# Side-chain substitutions in a minibinder against a TraR/DksA family regulator

The target was a TraR/DksA family transcriptional regulator from Nannocystis sp., possibly a single domain of it. The site comprised a largely helical surface and adjoining loops, and the binder was a 73-residue minibinder that met it with two helices. All structures and binding effects were computed, and none was tested experimentally.

Target sequence: MALKDDQLKKFRAILEDRRKTLIHQAKKTLESDMVLSPDDRFDEVDQASSEYMQAFSFRLRGREKFLMDKIQLALRKIDEGTYGTCEECEEMIALKRLQARPEAPLCIQCKEAQEKEEAVYAEE

Starting design: SSSPAERAKKEKLIKYILRLMKQIQQFADEARVELAAVPAGSLEAQKIENELKDLENQIRILTQILKKVEAAQ

Computed backbone of the complex, before any changes:
Amino acid sequence: MALKDDQLKKFRAILEDRRKTLIHQAKKTLESDMVLSPDDRFDEVDQASSEYMQAFSFRLRGREKFLMDKIQLALRKIDEGTYGTCEECEEMIALKRLQARPEAPLCIQCKEAQEKEEAVYAEE
Amino acid sequence: SSSPAERAKKEKLIKYILRLMKQIQQFADEARVELAAVPAGSLEAQKIENELKDLENQIRILTQILKKVEAAQ
Repeated sequence: MALKDDQLKKFRAILEDRRKTLIHQAKKTLESDMVLSPDDRFDEVDQASSEYMQAFSFRLRGREKFLMDKIQLALRKIDEGTYGTCEECEEMIALKRLQARPEAPLCIQCKEAQEKEEAVYAEE
Repeated sequence: SSSPAERAKKEKLIKYILRLMKQIQQFADEARVELAAVPAGSLEAQKIENELKDLENQIRILTQILKKVEAAQ
């Protein structure tokens, strides 16, 4: 069951707005990372606190990159007429899932299969 | 109290921490919305719940750091 034109317009607008926000945040991050050097922060924070802030910033940047990649894929799929289909099984992704995560590339079944596979690798 | 340069440095650090906390909170808010859209007790729900606990812990730690910075002379 294909998404209706008004649904596609709404998802495109959401995705475009999130892309603009992430681009703006990325520009601000590049500008501000030079402002908070290790030399500048020593008197106000201890070493452990600085390490936490750096680690959390690094994790956040990784999350932003993965989200941006998914948004760009979703926007390309809207242009190509395949938005809303799972990248693995090509079945329709549930509307409720797209409403919560418009950038989702996988249906819930394929996502859970991927996570089972990832859990096996993490265990070795 | 402290010099204008030290106050500016302190304010810069506070703004950095607050921005980091806000960005982490945005991911936590999105995760809560996604959690409501998946079956309770599913593997996906468990993964999202674990991610939320981690994000909330990061915010808790940053809040503690912020308090230390705000209290510093």

In the starting model, binder L13, Y16, I17, L20, F27 and L62 lay along a hydrophobic strip formed by target L36, M53, F56, L60 and L67. Nearby, acidic binder residues paired with target R18, R59, R63 and R101. Each step modified the best design so far and was compared with it.

## 1. K9→E and F27→M

If K9→E and F27→M were made, binding would probably be severely compromised. No reliable complex emerged. Both residues sat on binder helix 1, K9 against target D40 and F27 against target L60, R63, E64 and L67. Placing an acid beside D40 or losing the broad aromatic ring could each have been responsible.

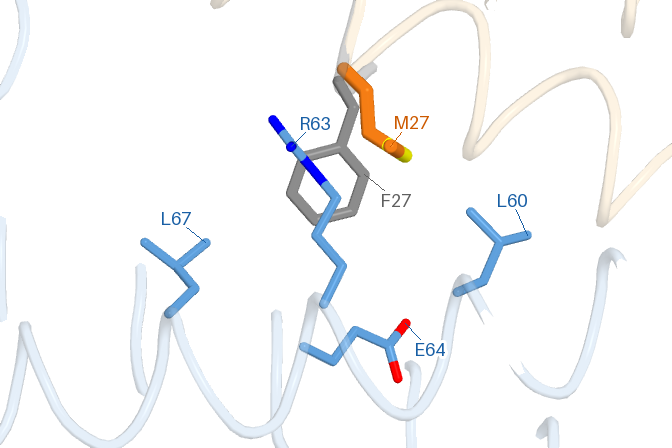
F27→M with target L60, R63, E64 and L67; in close-ups the old side chain is gray, the new one orange and the target's residues blue. Each close-up shows one of several predicted models, with close polar atoms joined by dashes; some don't hold up in repeat predictions, and the text doesn't count them.

## 2. R19→F

Once R19→F was made on helix 1, the binder was predicted to grip the target far more loosely. The arginine had hydrogen-bonded to target S32, whereas phenylalanine rested on target T29. Binder F27 also lost target E64 and L67, and binder L13 lost target M53. Despite new packing by binder I24 and L62, this rearrangement may have been costly.

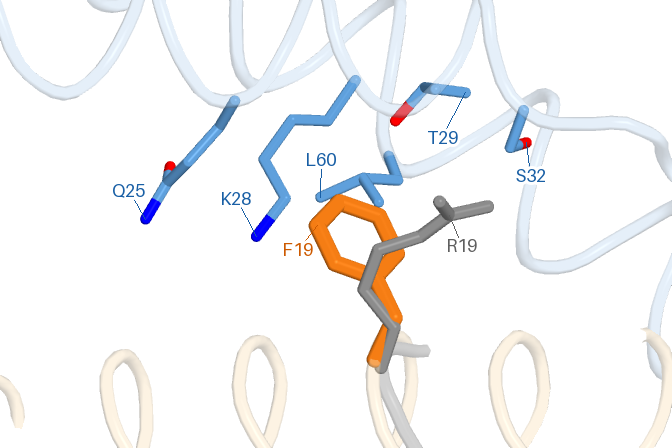
R19→F with target Q25, K28, T29, S32 and L60.

## 3. E30→M

According to the model, E30→M likely enhanced binding. This helix 1 position gave up a salt bridge with target R18 and instead packed against target L67, while binder K9 left target D40. Methionine plausibly extended the hydrophobic patch beside binder F27, outweighing an ion pair that had to compete with water. The variant became the best design so far.

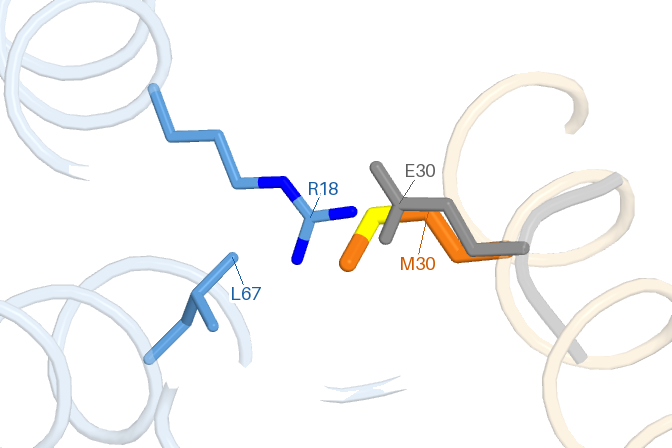
E30→M with target R18 and L67.

## 4. F27→L and L55→K

With F27→L and L55→K introduced, predicted affinity fell sharply. The model could not place the binder with confidence. Leucine offered less surface than F27 to the patch around target L60 and L67, and lysine put a positive charge on helix 2 where L55 had touched target R63. Either could have done the damage.

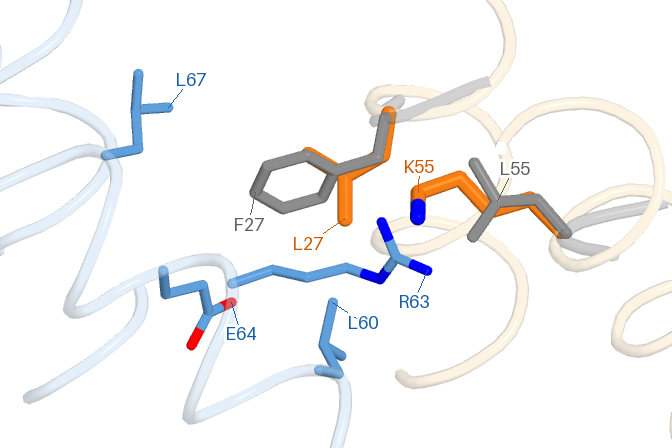
F27→L and L55→K, laid onto the earlier design's pose, with target L60, R63, E64 and L67.

## 5. Q58→R

If Q58→R were engineered into helix 2, the target would be expected to find the binder a much looser partner. The glutamine had lain against target F56, and the variant had no dependable binding mode. A long cationic side chain may have been repelled by nearby target R59 and R63.

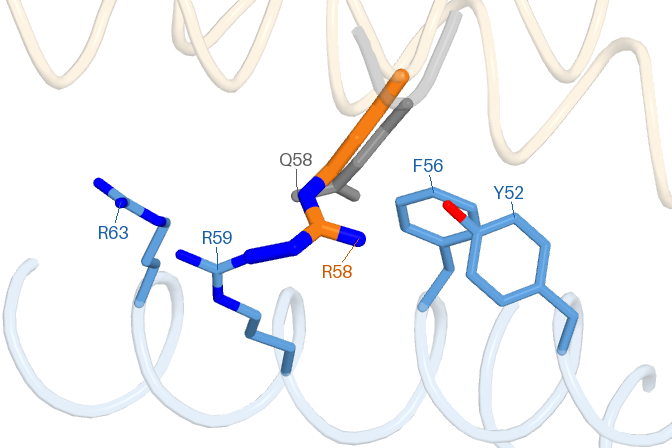
Q58→R with target Y52, F56, R59 and R63.

## 6. L20→T and Q23→F

The predicted affinity class for L20→T with Q23→F was compromised. On helix 1, L20 had nestled against target F56, S57 and L60, but threonine only grazed target M34 and L60. F23 kept contact with target L60 and reached Q25, but lacked the glutamine's hydrogen bond to target R61. Thinner hydrophobic packing and the missing bond were both plausible causes.

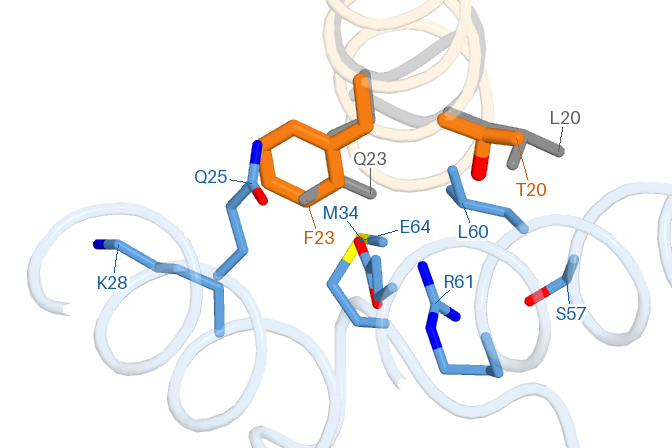
L20→T and Q23→F with target Q25, M34, S57, L60 and R61.

## 7. I17→L and E51→W

If I17→L and E51→W were made, binding would probably be greatly weakened. The position of the binder became uncertain. I17, on helix 1, had contacted target M53, and E51, on helix 2, had formed a salt bridge with target R63. Replacing that acid with a bulky neutral ring seemed the harsher change, although it was not tested alone.

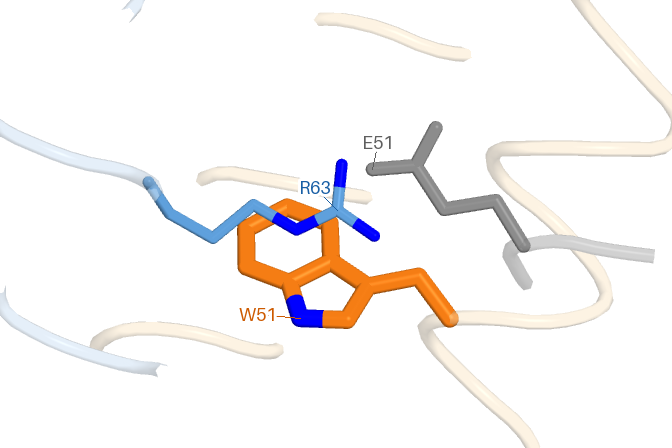
E51→W with target R63.

## 8. D54→E

Once D54→E was made, the modeled grip on the target stayed about as tight. Both acids bridged from helix 2 to target R59 and R63, whose flexible side chains apparently accommodated the extra methylene. D54 was retained.

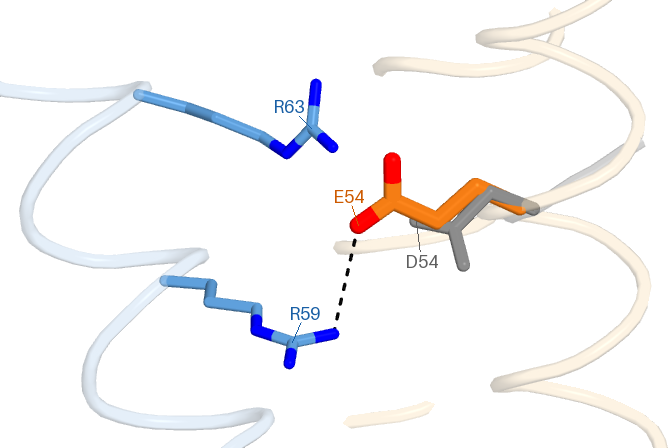
D54→E with target R59 and R63.

## 9. A36→W

From the model, A36→W likely had little effect on binding. Near the end of helix 1, alanine had scarcely reached target K96, and tryptophan packed against it. Contact with a mobile lysine at the rim presumably added little, and the substitution was dropped.

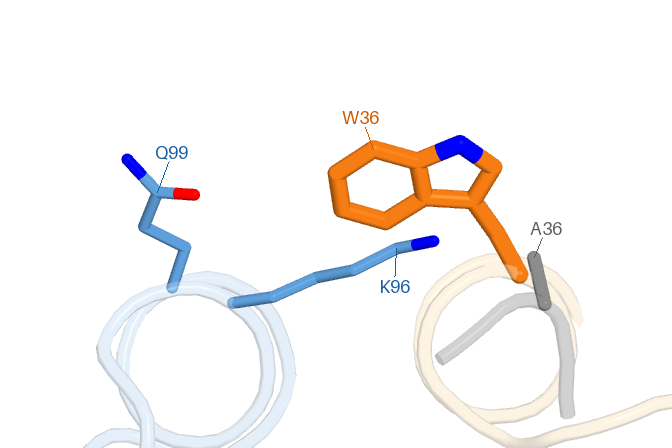
A36→W with target K96 and Q99.

## 10. Y16→F

With Y16→F introduced on helix 1, predicted affinity held steady. Phenylalanine preserved the packing on target L36 and M53 but lost target M34 and the hydrogen bond to target S57. The hydroxyl therefore appeared dispensable, though Y16 was kept.

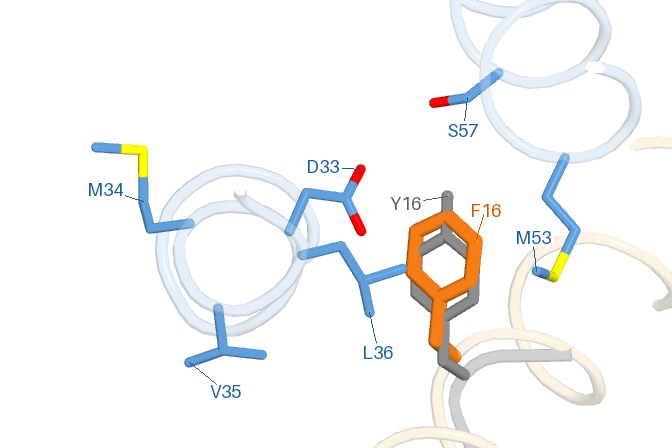
Y16→F with target M34, L36, M53 and S57.

## 11. L13→Y and R19→N

If L13→Y and R19→N were built into helix 1, the target would likely find the binder an essentially unchanged partner. Y13 added target L36 to the leucine's contacts with target F42 and M53. N19 removed a positive charge near target K28 but surrendered close packing on K28 and M34, and binder K68 lost its bonds to target D46 and S49. Gains and losses may have canceled, and neither substitution was kept.

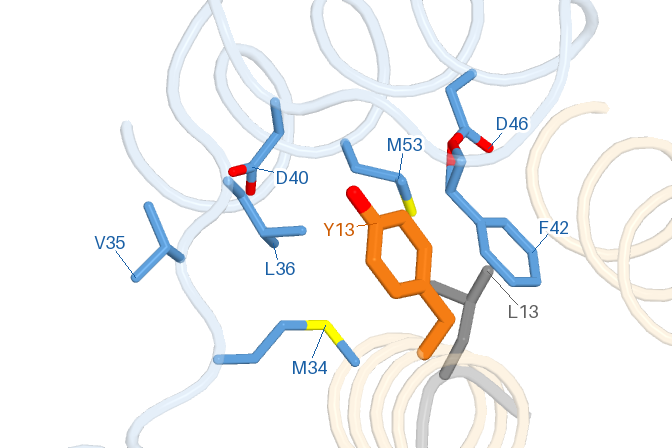
L13→Y with target L36, F42 and M53.

## 12. Y16→I and Q58→H

For Y16→I with Q58→H, the computed affinity class was compromised. I16 still touched target M34 and L36 but no longer reached M53 or S57. H58 kept target F56 and gained packing and a hydrogen bond with target Y52, while binder L20 and F27 lost target F56 and L67, respectively. Since F16 had been tolerated, losing the ring was a plausible cause, but histidine could not be excluded.

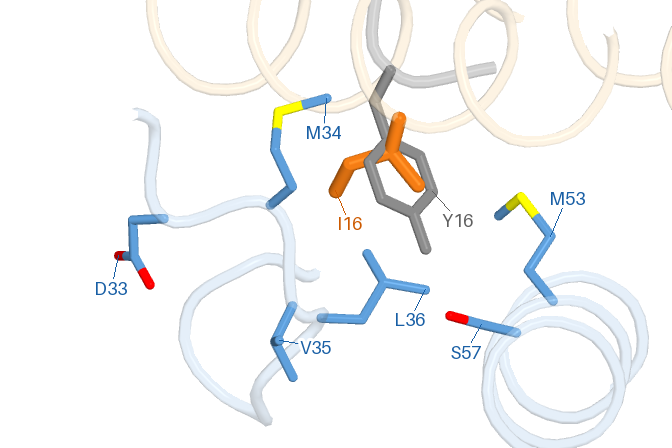
Y16→I with target M34, L36, M53 and S57.

## 13. A36→E

If A36→E were made, binding would probably be left much as it was. Where alanine had only brushed target K96, the variant formed a backbone hydrogen bond with it but no salt bridge. As in step 9, this peripheral position seemed to matter little, and A36 stayed.

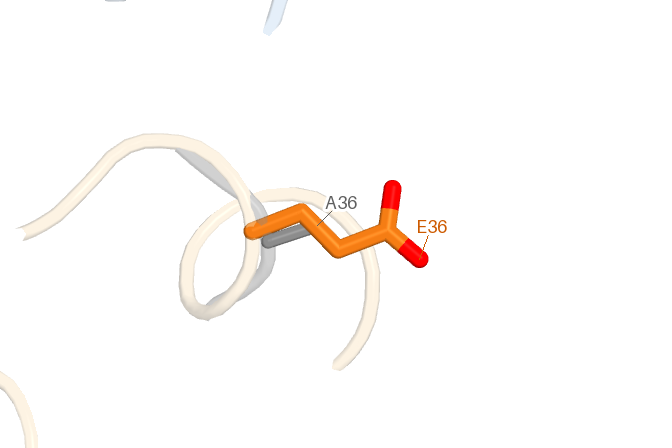
A36→E, with no target residue close enough to be drawn.

## 14. R19→W and Q23→R

Once R19→W and Q23→R were made on helix 1, the binder was predicted to grip the target more tightly. Tryptophan removed the like-charge pairing with target K28, packed against target Q25, K28 and M34, and hydrogen-bonded to target T29. R23 stayed on target L60 and exchanged a hydrogen bond to target R61 for a salt bridge with target E64. Binder K12 also gained backbone bonds to target S32 and V35, while binder K68 lost its polar contacts.

Unlike phenylalanine in step 2, the indole combined a broad surface with a hydrogen-bond donor, which may have suited this partly polar patch. However, the backgrounds differed, and neither substitution was isolated. Both were carried forward with M30 as the best design so far.

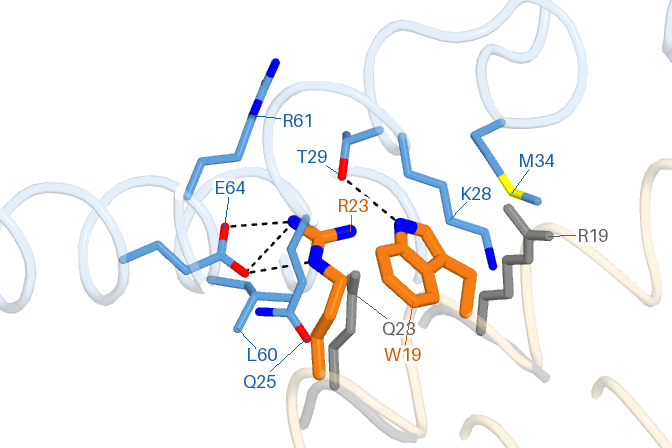
R19→W and Q23→R with target Q25, K28, T29, M34, L60 and E64.

## 15. K47→Y and L55→D

The model indicated that K47→Y with L55→D, both on helix 2, likely made little difference to binding. Y47 lay against target E115, as lysine had. D55 replaced packing on target R63 with a salt bridge, but binder D54 lost its bridges to target R59 and R63. The ion pairing seemed merely to have moved, and the variant was set aside.

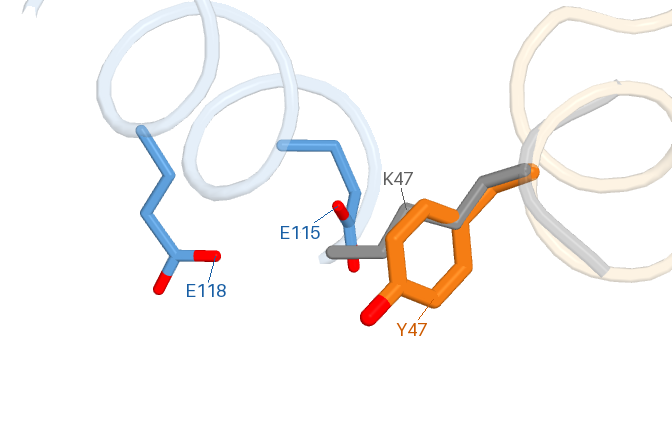
K47→Y with target E115 and E118.

## 16. K12→Q and L13→Y

With K12→Q and L13→Y introduced on helix 1, computed affinity remained about level. Q12 kept the bond to the backbone of target V35 and touched L36, but lost target S32, D33 and the salt bridge with D40. Binder K9 took over that bridge, perhaps compensating. Y13 added target V45 to the existing contacts with L36, F42 and M53. Neither substitution was adopted.

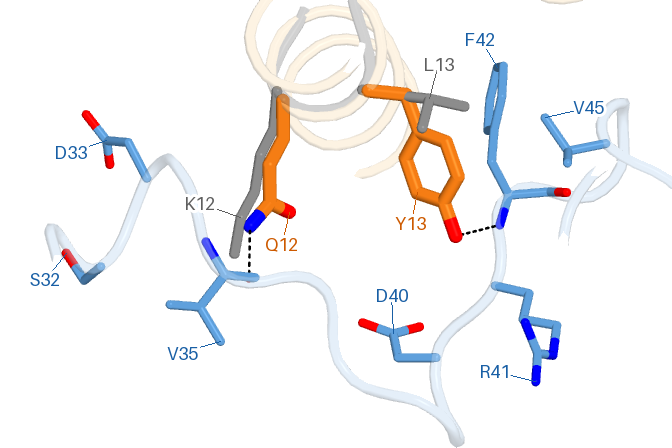
K12→Q and L13→Y with target S32, D33, V35, D40, F42 and V45.

## The final design and the target's preferences

The best design overall came from step 14 and carried R19→W, Q23→R and E30→M. Its interface was modeled with confidence, and it was predicted to bind far better than the starting design.

Final design: SSSPAERAKKEKLIKYILWLMKRIQQFADMARVELAAVPAGSLEAQKIENELKDLENQIRILTQILKKVEAAQ

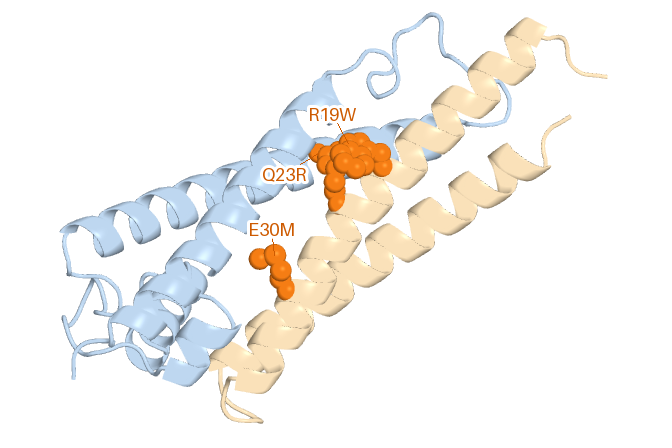
The final complex, with the target pale blue, the binder pale orange and side chains that differ from the start as orange spheres.

The predictions favored a continuous hydrophobic face along the target strip from L36 and M53 to L67. On the binder, this meant an aromatic ring at 16, leucine at 20, phenylalanine at 27 and methionine at 30, supported by L13, I17, I61, L62 and I65. Only the methionine's benefit was shown in isolation. Beside this face, the models favored binder W19 near target K28 and T29 together with binder R23 opposite target E64, and acids around binder positions 51 and 54 facing target R59 and R63.

Binder positions 12, 13, 36 and 47 tolerated the changes tried without predicted gain. The models argued most directly against F19 and R58 in the binder. On the weaker evidence of paired substitutions, they also discouraged smaller side chains at 16, 20 or 27, and removing an acid or adding a base opposite target R63.